Designing a minibinder against an ArsR family protein

How can a small protein grip a surface that is part oily and part charged? This site, on an ArsR family regulatory protein from Maritimibacter, is mostly helical and mixes leucines and phenylalanines with glutamates, lysine and arginine. A binder has to cover the hydrophobic groups without stranding charged ones away from water. The starting design approaches it with two helices in a chain of 64 residues.

Target sequence: MTAPDNRTLDLFEALGHPLRLRMVEMMAAVDDLACTTLEAELPIAKSTISYHVKILSQAGLIDVRRDGRWFNYRLRRDVLKDQLTDFAASLDQPRAASDARYSPAGAAGKRAG

Starting binder: MSEIERLIKDDGEYMIAYLLLLLNAPDEGDSEEYEKRMKEAKKKYEEFSKKLREALKRRRAEEQ

This is the structural model for those sequences.
């Protein structure tokens, strides 16, 4: 049994929150996303946005760059891609798993009703 | 194995598929096919994301 490792758990926890996923979607649409764009699009307080940005940054998924008094956010696409690809590879041939519901063909002749 | 780990193992591929599509968006190319794939993948990830959020909420309740 292969449980997800801590990095994978961190990834899914970071992106399992609807606000953080929305923020990633917005960052994926552009090269650099101004902090004021997040504030304009999301109906939440600036401090809440900052909290979620910090979580994404600590998960290694975004870069936060200070531009004077403002922040710009950039999705670390290569990092995210690598983590997603690693997890996908760890799922073992999904085709095989799916066919397999592989059976217990040996299932000893039990017939699903 | 925790509820969250099971969800990730069983259905985590839906978030993966959606995020990889987001990251590989074409500049111009055939965006009609891309948008169709995005729409389908987004639906599945939303379903998964809802389950994951509920499981995370339950885990927090258990930790308190």
């Amino acid at each position: 049994m292969t449980a997800p490792d801590n990095r994978t758990l961190d990834l899914f926890e970071a992106l399992g929150h609807p606000l953080r996923l929305r923020m990633v979607e917005m960052m994926a649409a552009v090269d650099d996303l101004a902090c004021t764009t997040l504030e304009a699009e999301l109906p939440i307080a600036k401090s809440t946005i900052s909290y979620h940005v910090k979580i994404l940054s600590q998960a290694g998924l975004i870069d936060v760059r200070r531009d004077g008094r403002w922040f710009n956010y950039r999705l670390r696409r290569d990092v995210l891609k690598d983590q997603l690809t690693d997890f996908a590879a760890s799922l073992d041939q999904p085709r095989a798993a799916s066919d397999a519901r592989y059976s217990p063909a040996g299932a000893a002749g039990k017939r699903a009703g | 194995m925790s509820e969250i780990e099971r969800l990730i193992k069983d259905d985590g591929e839906y978030m993966i598929a959606y995020l990889l599509l987001l990251l590989n968006a074409p500049d111009e190319g055939d965006s009609e096919e891309y948008e169709k794939r995005m729409k389908e993948a987004k639906k599945k990830y939303e379903e998964f994301s809802k389950k994951l959020r509920e499981a995370l909420k339950r885990r927090r309740a258990e930790e308190q």

All structures and binding outcomes here come from computation, and none is a measurement. Each mutant is made from the best design so far and compared with it, and replacements always refer to the binder.

What happens with G12→D and Y18→R, both in the first helix?

Result: Predicted affinity is far lower, and the mutant is not kept. The model can no longer place the binder reliably. Originally, G12 just grazes the target's F12 and F87, while Y18 hydrogen-bonds to the target's E25. An aspartate may be unwelcome beside those aromatic rings, or arginine may be a poor substitute for tyrosine, but the two effects cannot be separated.

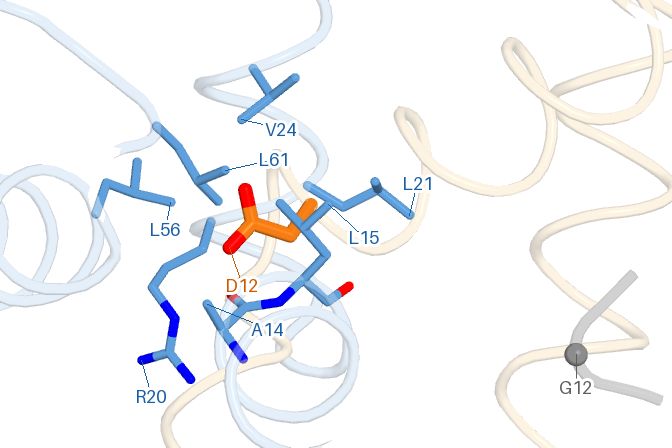
G12→D laid onto the earlier design's pose, with the old side chain gray, the new one orange and target residues, including L15, L21 and V24, blue. Here and below, any dashes link polar atoms that lie close in one sampled model; only those that persist from model to model count as bonds in the text.

What does R53→T do in the second helix?

Result: Computed binding is about the same, so R53 stays. The arginine rests against the target's P18. Threonine keeps that contact and adds a hydrogen bond to the backbone of the target's G16, with no net benefit.

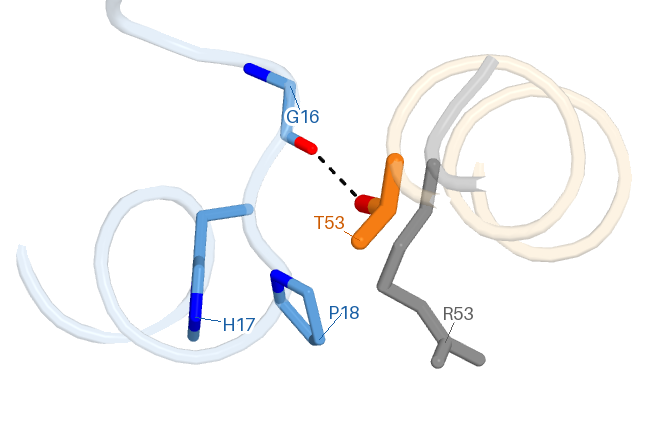
R53→T beside the target's G16, H17 and P18.

How does L23→Y fare, near the end of the first helix?

Result: The modelled interface deteriorates sharply, and leucine is retained. L23 nestles against the target's R77, L80 and K81, whereas the tyrosine mutant has no dependable bound position. Arginine and lysine have long hydrocarbon stems that can cradle a leucine, and a larger, rigid ring with a polar tip probably does not fit among them.

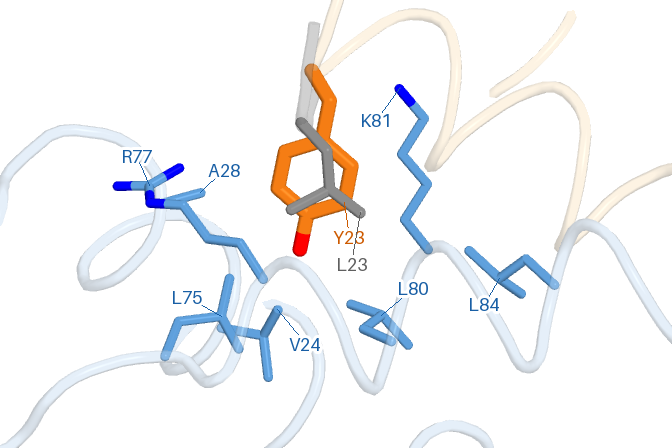
L23→Y with the target's R77, L80, K81 and L84.

What follows from combining E5→D in the first helix with R59→K in the second?

Result: The predicted effect is neutral, and neither is adopted. Aspartate touches the target's P4 as glutamate does. Lysine keeps the positive charge of R59 but loses its salt bridge to the target's E13, which suggests that this bridge contributes little.

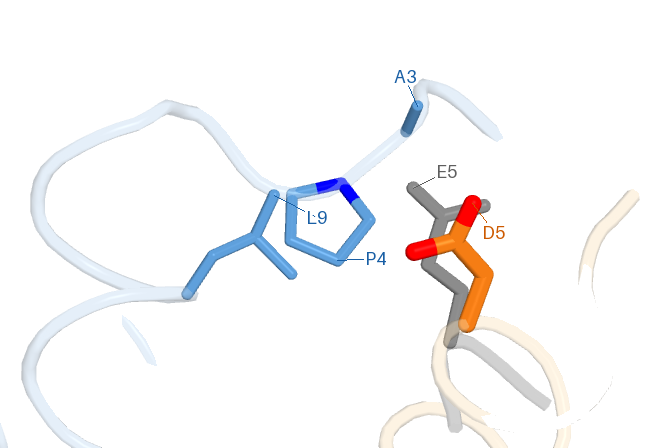
E5→D near the target's A3, P4 and L9.

What about L52→K with R59→H, both in the second helix?

Result: Computed binding goes down, and the pair is dropped. L52 covers the target's F12 and G16, and R59 pairs with the target's E13, but the mutant's placement is uncertain. Since the previous mutant tolerates losing that bridge, a charged lysine against the phenylalanine is the likelier cause, though neither replacement is tested alone.

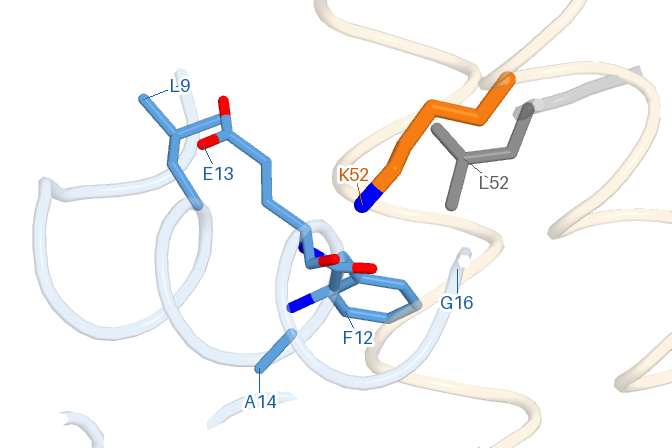
L52→K laid onto the earlier design's pose, near the target's F12, E13 and G16.

What if the second helix carries R53→A?

Result: Predicted affinity hardly moves, and R53 remains. Alanine only brushes the target's G16 and P18, while the binder's I16 shifts its contact from the target's F12 to A88. At this stage, a long side chain at position 53 appears dispensable.

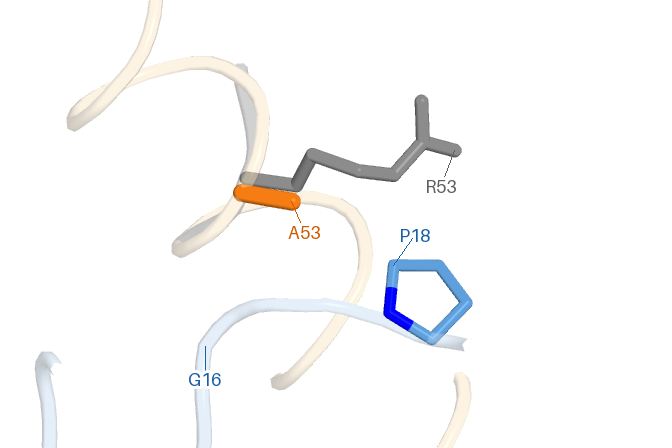
R53→A next to the target's G16 and P18.

What does M1→A do at the start of the binder chain?

Result: The modelled interface is essentially as good as before, and M1 stays. Neither residue has a lasting contact with the target. Elsewhere, the binder's I16 again trades the target's F12 for A88, and R59 loses its bridge to the target's E13, another hint that the bridge is optional.

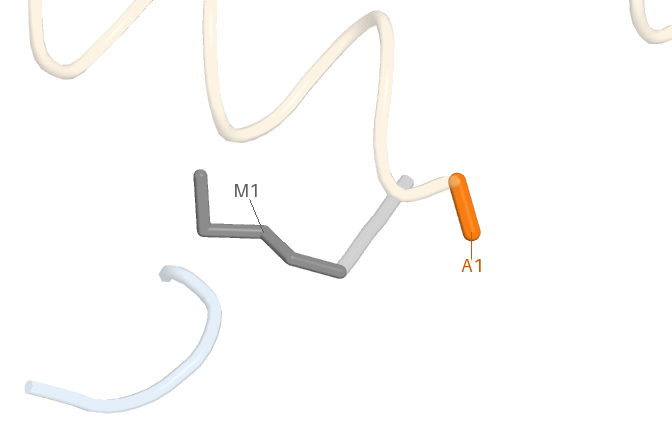
M1→A, with the old binder laid onto the new pose and no target residue close enough to draw.

How does the design respond to M1→R together with Y18→W?

Result: The predicted effect is negative, so both are discarded. Position 1 stays clear of the target. Tryptophan lies against the target's L21 and E25 but lacks the tyrosine's hydrogen bond to E25, and the binder's K9 loses touch with the target's M1. The missing hydrogen bond is a plausible cause, although a contribution from the arginine cannot be excluded.

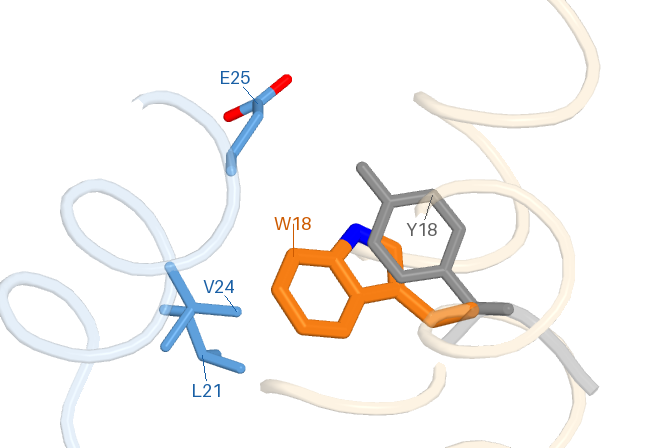
Y18→W beside the target's L21, V24 and E25.

What comes of K9→V in the first helix?

Result: Predicted affinity is higher, and this mutant becomes the best design so far. Lysine reaches only the target's M1, while valine also meets the target's P4 and L91. All these side chains are nonpolar, so an uncharged, hydrophobic residue probably suits them better than one ending in an amino group.

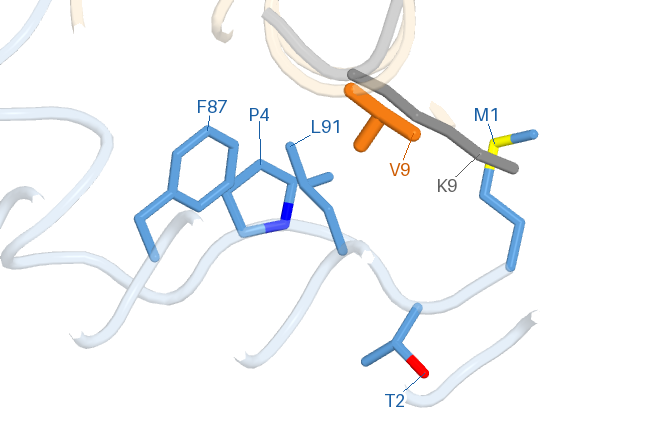
K9→V with the target's M1, P4, F87 and L91.

What is the effect of Y45→A in the second helix?

Result: Computed binding goes up by a large margin, and A45 is carried forward alongside V9. The tyrosine leans on the target's L21 and hydrogen-bonds to the backbone of the target's L15, whereas alanine scarcely reaches L21. Other binder residues step in: M15 contacts L21, S49 takes over the hydrogen bond to L15, and L52 settles against the target's G16. The bulky ring may have been keeping its neighbours from seating well, so even a side chain with good contacts can be worth removing.

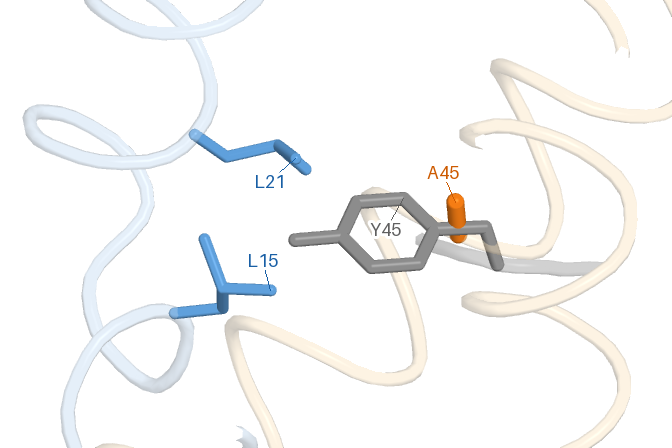
Y45→A near the target's L15 and L21.

How does R53→S fare in this background?

Result: Predicted affinity is lower, and arginine is kept. R53 now lies along the target's H17 as well as P18, and serine makes only glancing contact with these and the target's G16. Threonine and alanine were tolerated before V9 and A45 arrived, so the arginine may matter more in the present fit, though an effect specific to serine is also possible.

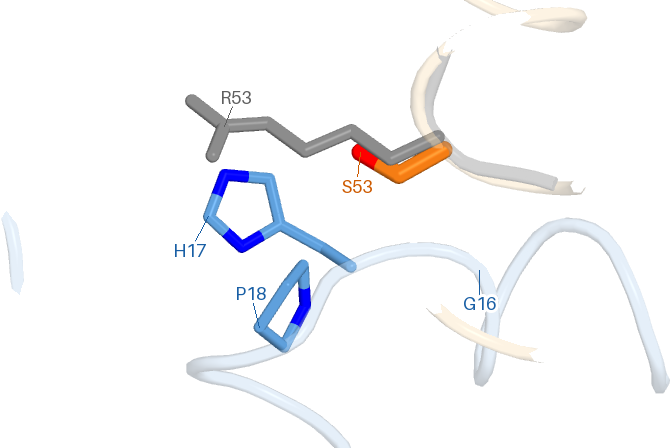
R53→S beside the target's G16, H17 and P18.

What happens with L20→I in the first helix?

Result: Computed binding holds steady, and L20 stays. Both isomers touch the target's L84. The binder's L19 and R53 gain contacts with the target's L15 and G16, while its I16 and N24 lose theirs with the target's A88 and K81. These shifts seem to cancel out.

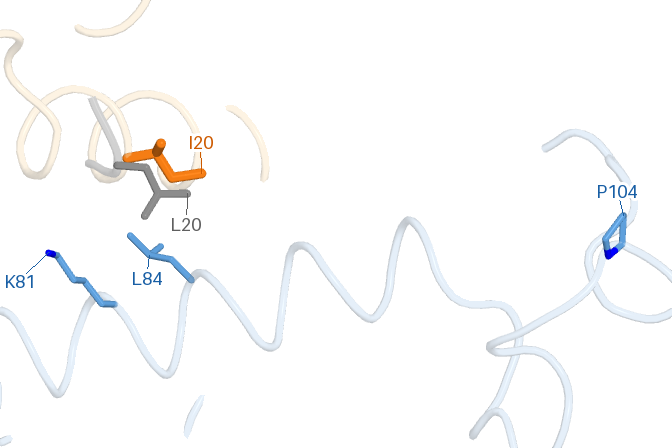
L20→I near the target's K81 and L84.

What does M15→F do in the same helix?

Result: The predicted effect is strongly negative, so methionine remains. Phenylalanine meets the same target residues, F12, L15 and L21, but the surroundings suffer. The binder loses the contact of I16 with the target's A88, the salt bridge from K42 to the target's E25, and the hydrogen bond from S49 to the target's L15 backbone. A flexible methionine can probably mould itself to this patch, where a rigid ring pushes the partners out of alignment.

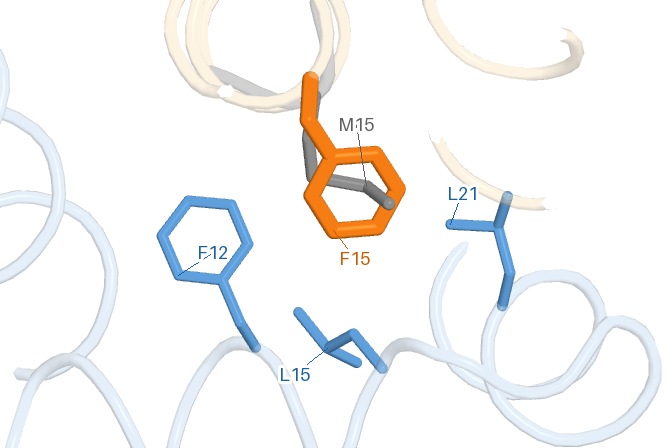
M15→F among the target's F12, L15 and L21.

What about E5→Q, early in the first helix?

Result: Predicted affinity is effectively unchanged, and E5 is retained. Glutamine sits against the target's P4 just as glutamate and aspartate do, so this contact does not appear to need a negative charge.

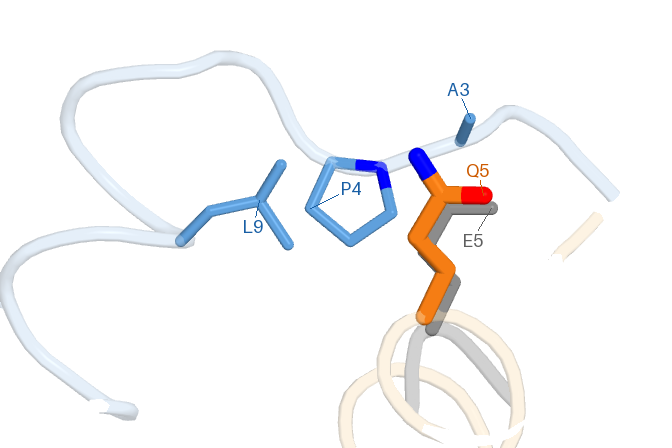
E5→Q near the target's A3, P4 and L9.

How do I16→V in the first helix and L56→I in the second perform together?

Result: The modelled interface improves, and both join the best design so far. Valine keeps the target's L84 and F87 but gives up A88. Isoleucine keeps the target's E13 but gives up G16, and the binder's M1 now touches the target's M1. These contacts do not readily explain the gain, and neither replacement can be credited alone.

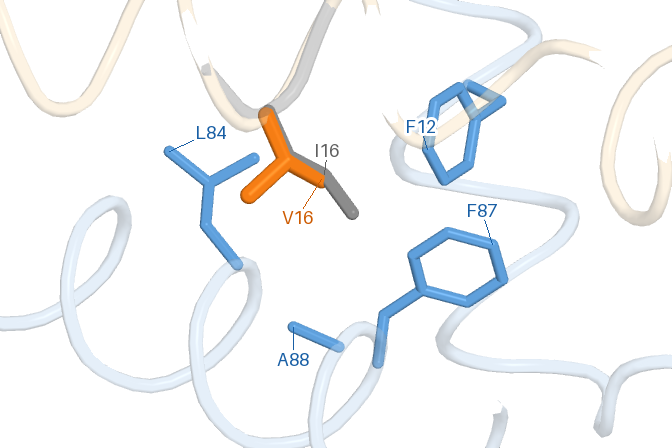
I16→V with the target's F12, L84, F87 and A88.

What follows from N24→A at the end of the first helix?

Result: The predicted effect is negligible, and N24 stays. Asparagine hydrogen-bonds to the target's K81, while alanine makes no persistent contact. Water may satisfy the lysine about as well as the asparagine does.

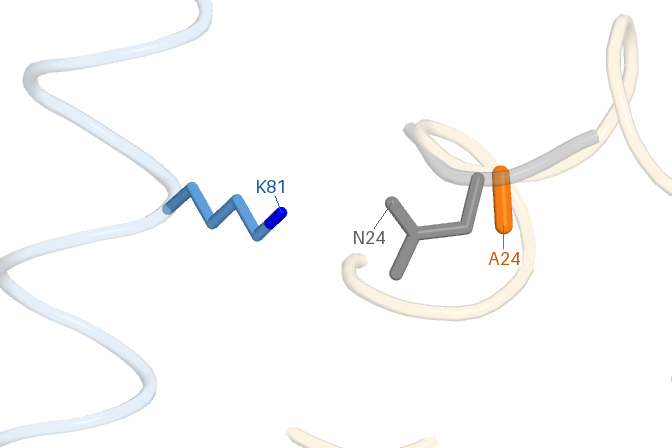
N24→A beside the target's K81.

What does V9→L do in the first helix?

Result: Computed binding stays roughly level, so valine is kept. In the current design V9 touches just the target's P4, and leucine also reaches the target's M1. Being hydrophobic seems to matter more here than exact size.

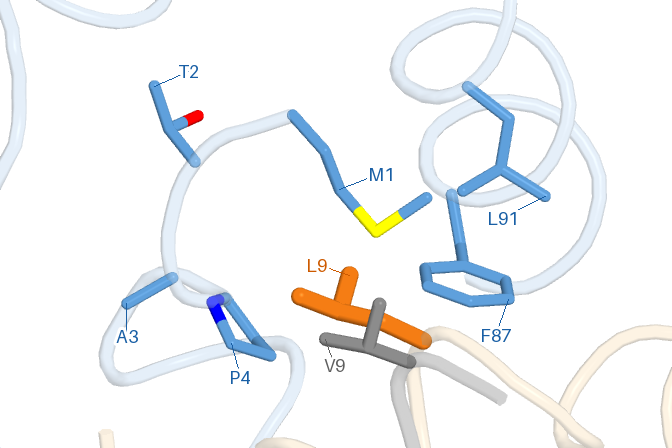
V9→L with the target's M1, P4, F87 and L91.

What happens with D27→E in the loop between the helices?

Result: Predicted affinity is much the same, and D27 remains. Neither acidic residue engages the target consistently. The contact between the binder's M1 and the target's M1 disappears at no evident cost.

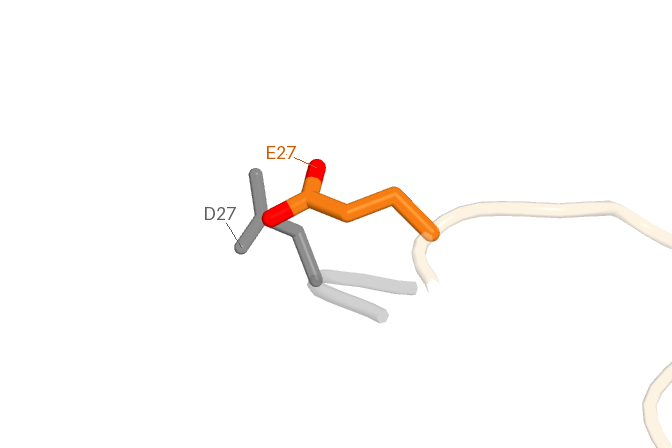
D27→E, with no target residue close enough to draw.

The best design overall carries K9→V, I16→V, Y45→A and L56→I. Its predicted affinity is far higher than that of the starting design, and its interface is modelled with confidence.

Final binder: MSEIERLIVDDGEYMVAYLLLLLNAPDEGDSEEYEKRMKEAKKKAEEFSKKLREAIKRRRAEEQ

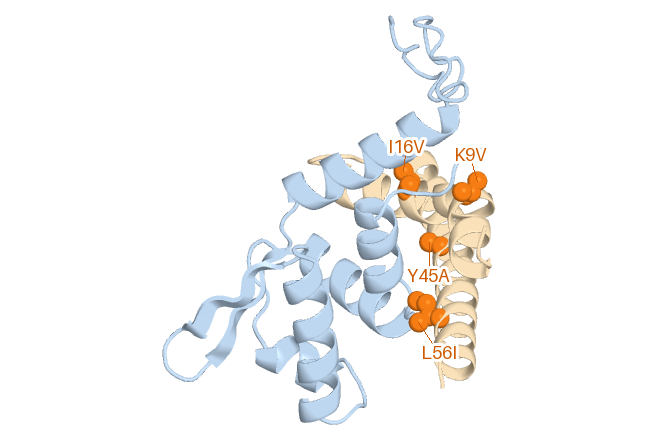
The whole final complex, with the target pale blue, the binder pale orange and the side chains that differ from the start shown as orange spheres.

What does this target want from a binder? The predictions favor a closely fitted hydrophobic core. The binder's I8, M15, F48 and L52 surround the target's F12, while V16, L19 and L20 cover the target's L84, although I8, L19 and F48 are never varied. Position 15 does best with flexible methionine, position 23 with leucine against the target's R77, L80 and K81, and position 9 with valine or leucine by the target's P4. Alanine at 45 gives the largest predicted gain, apparently by leaving room for M15 and S49.

Around that core, the predictions favor keeping Y18 for its hydrogen bond to the target's E25, and R53 along the target's H17 and P18. The binder's positions 1, 5, 24, 27 and 59 appear more forgiving. The clearest things to avoid are the aromatic rings tried at 15, 23 and 45. Charged residues at 12 and 52, beside the target's F12, also look risky, though that evidence comes only from paired replacements.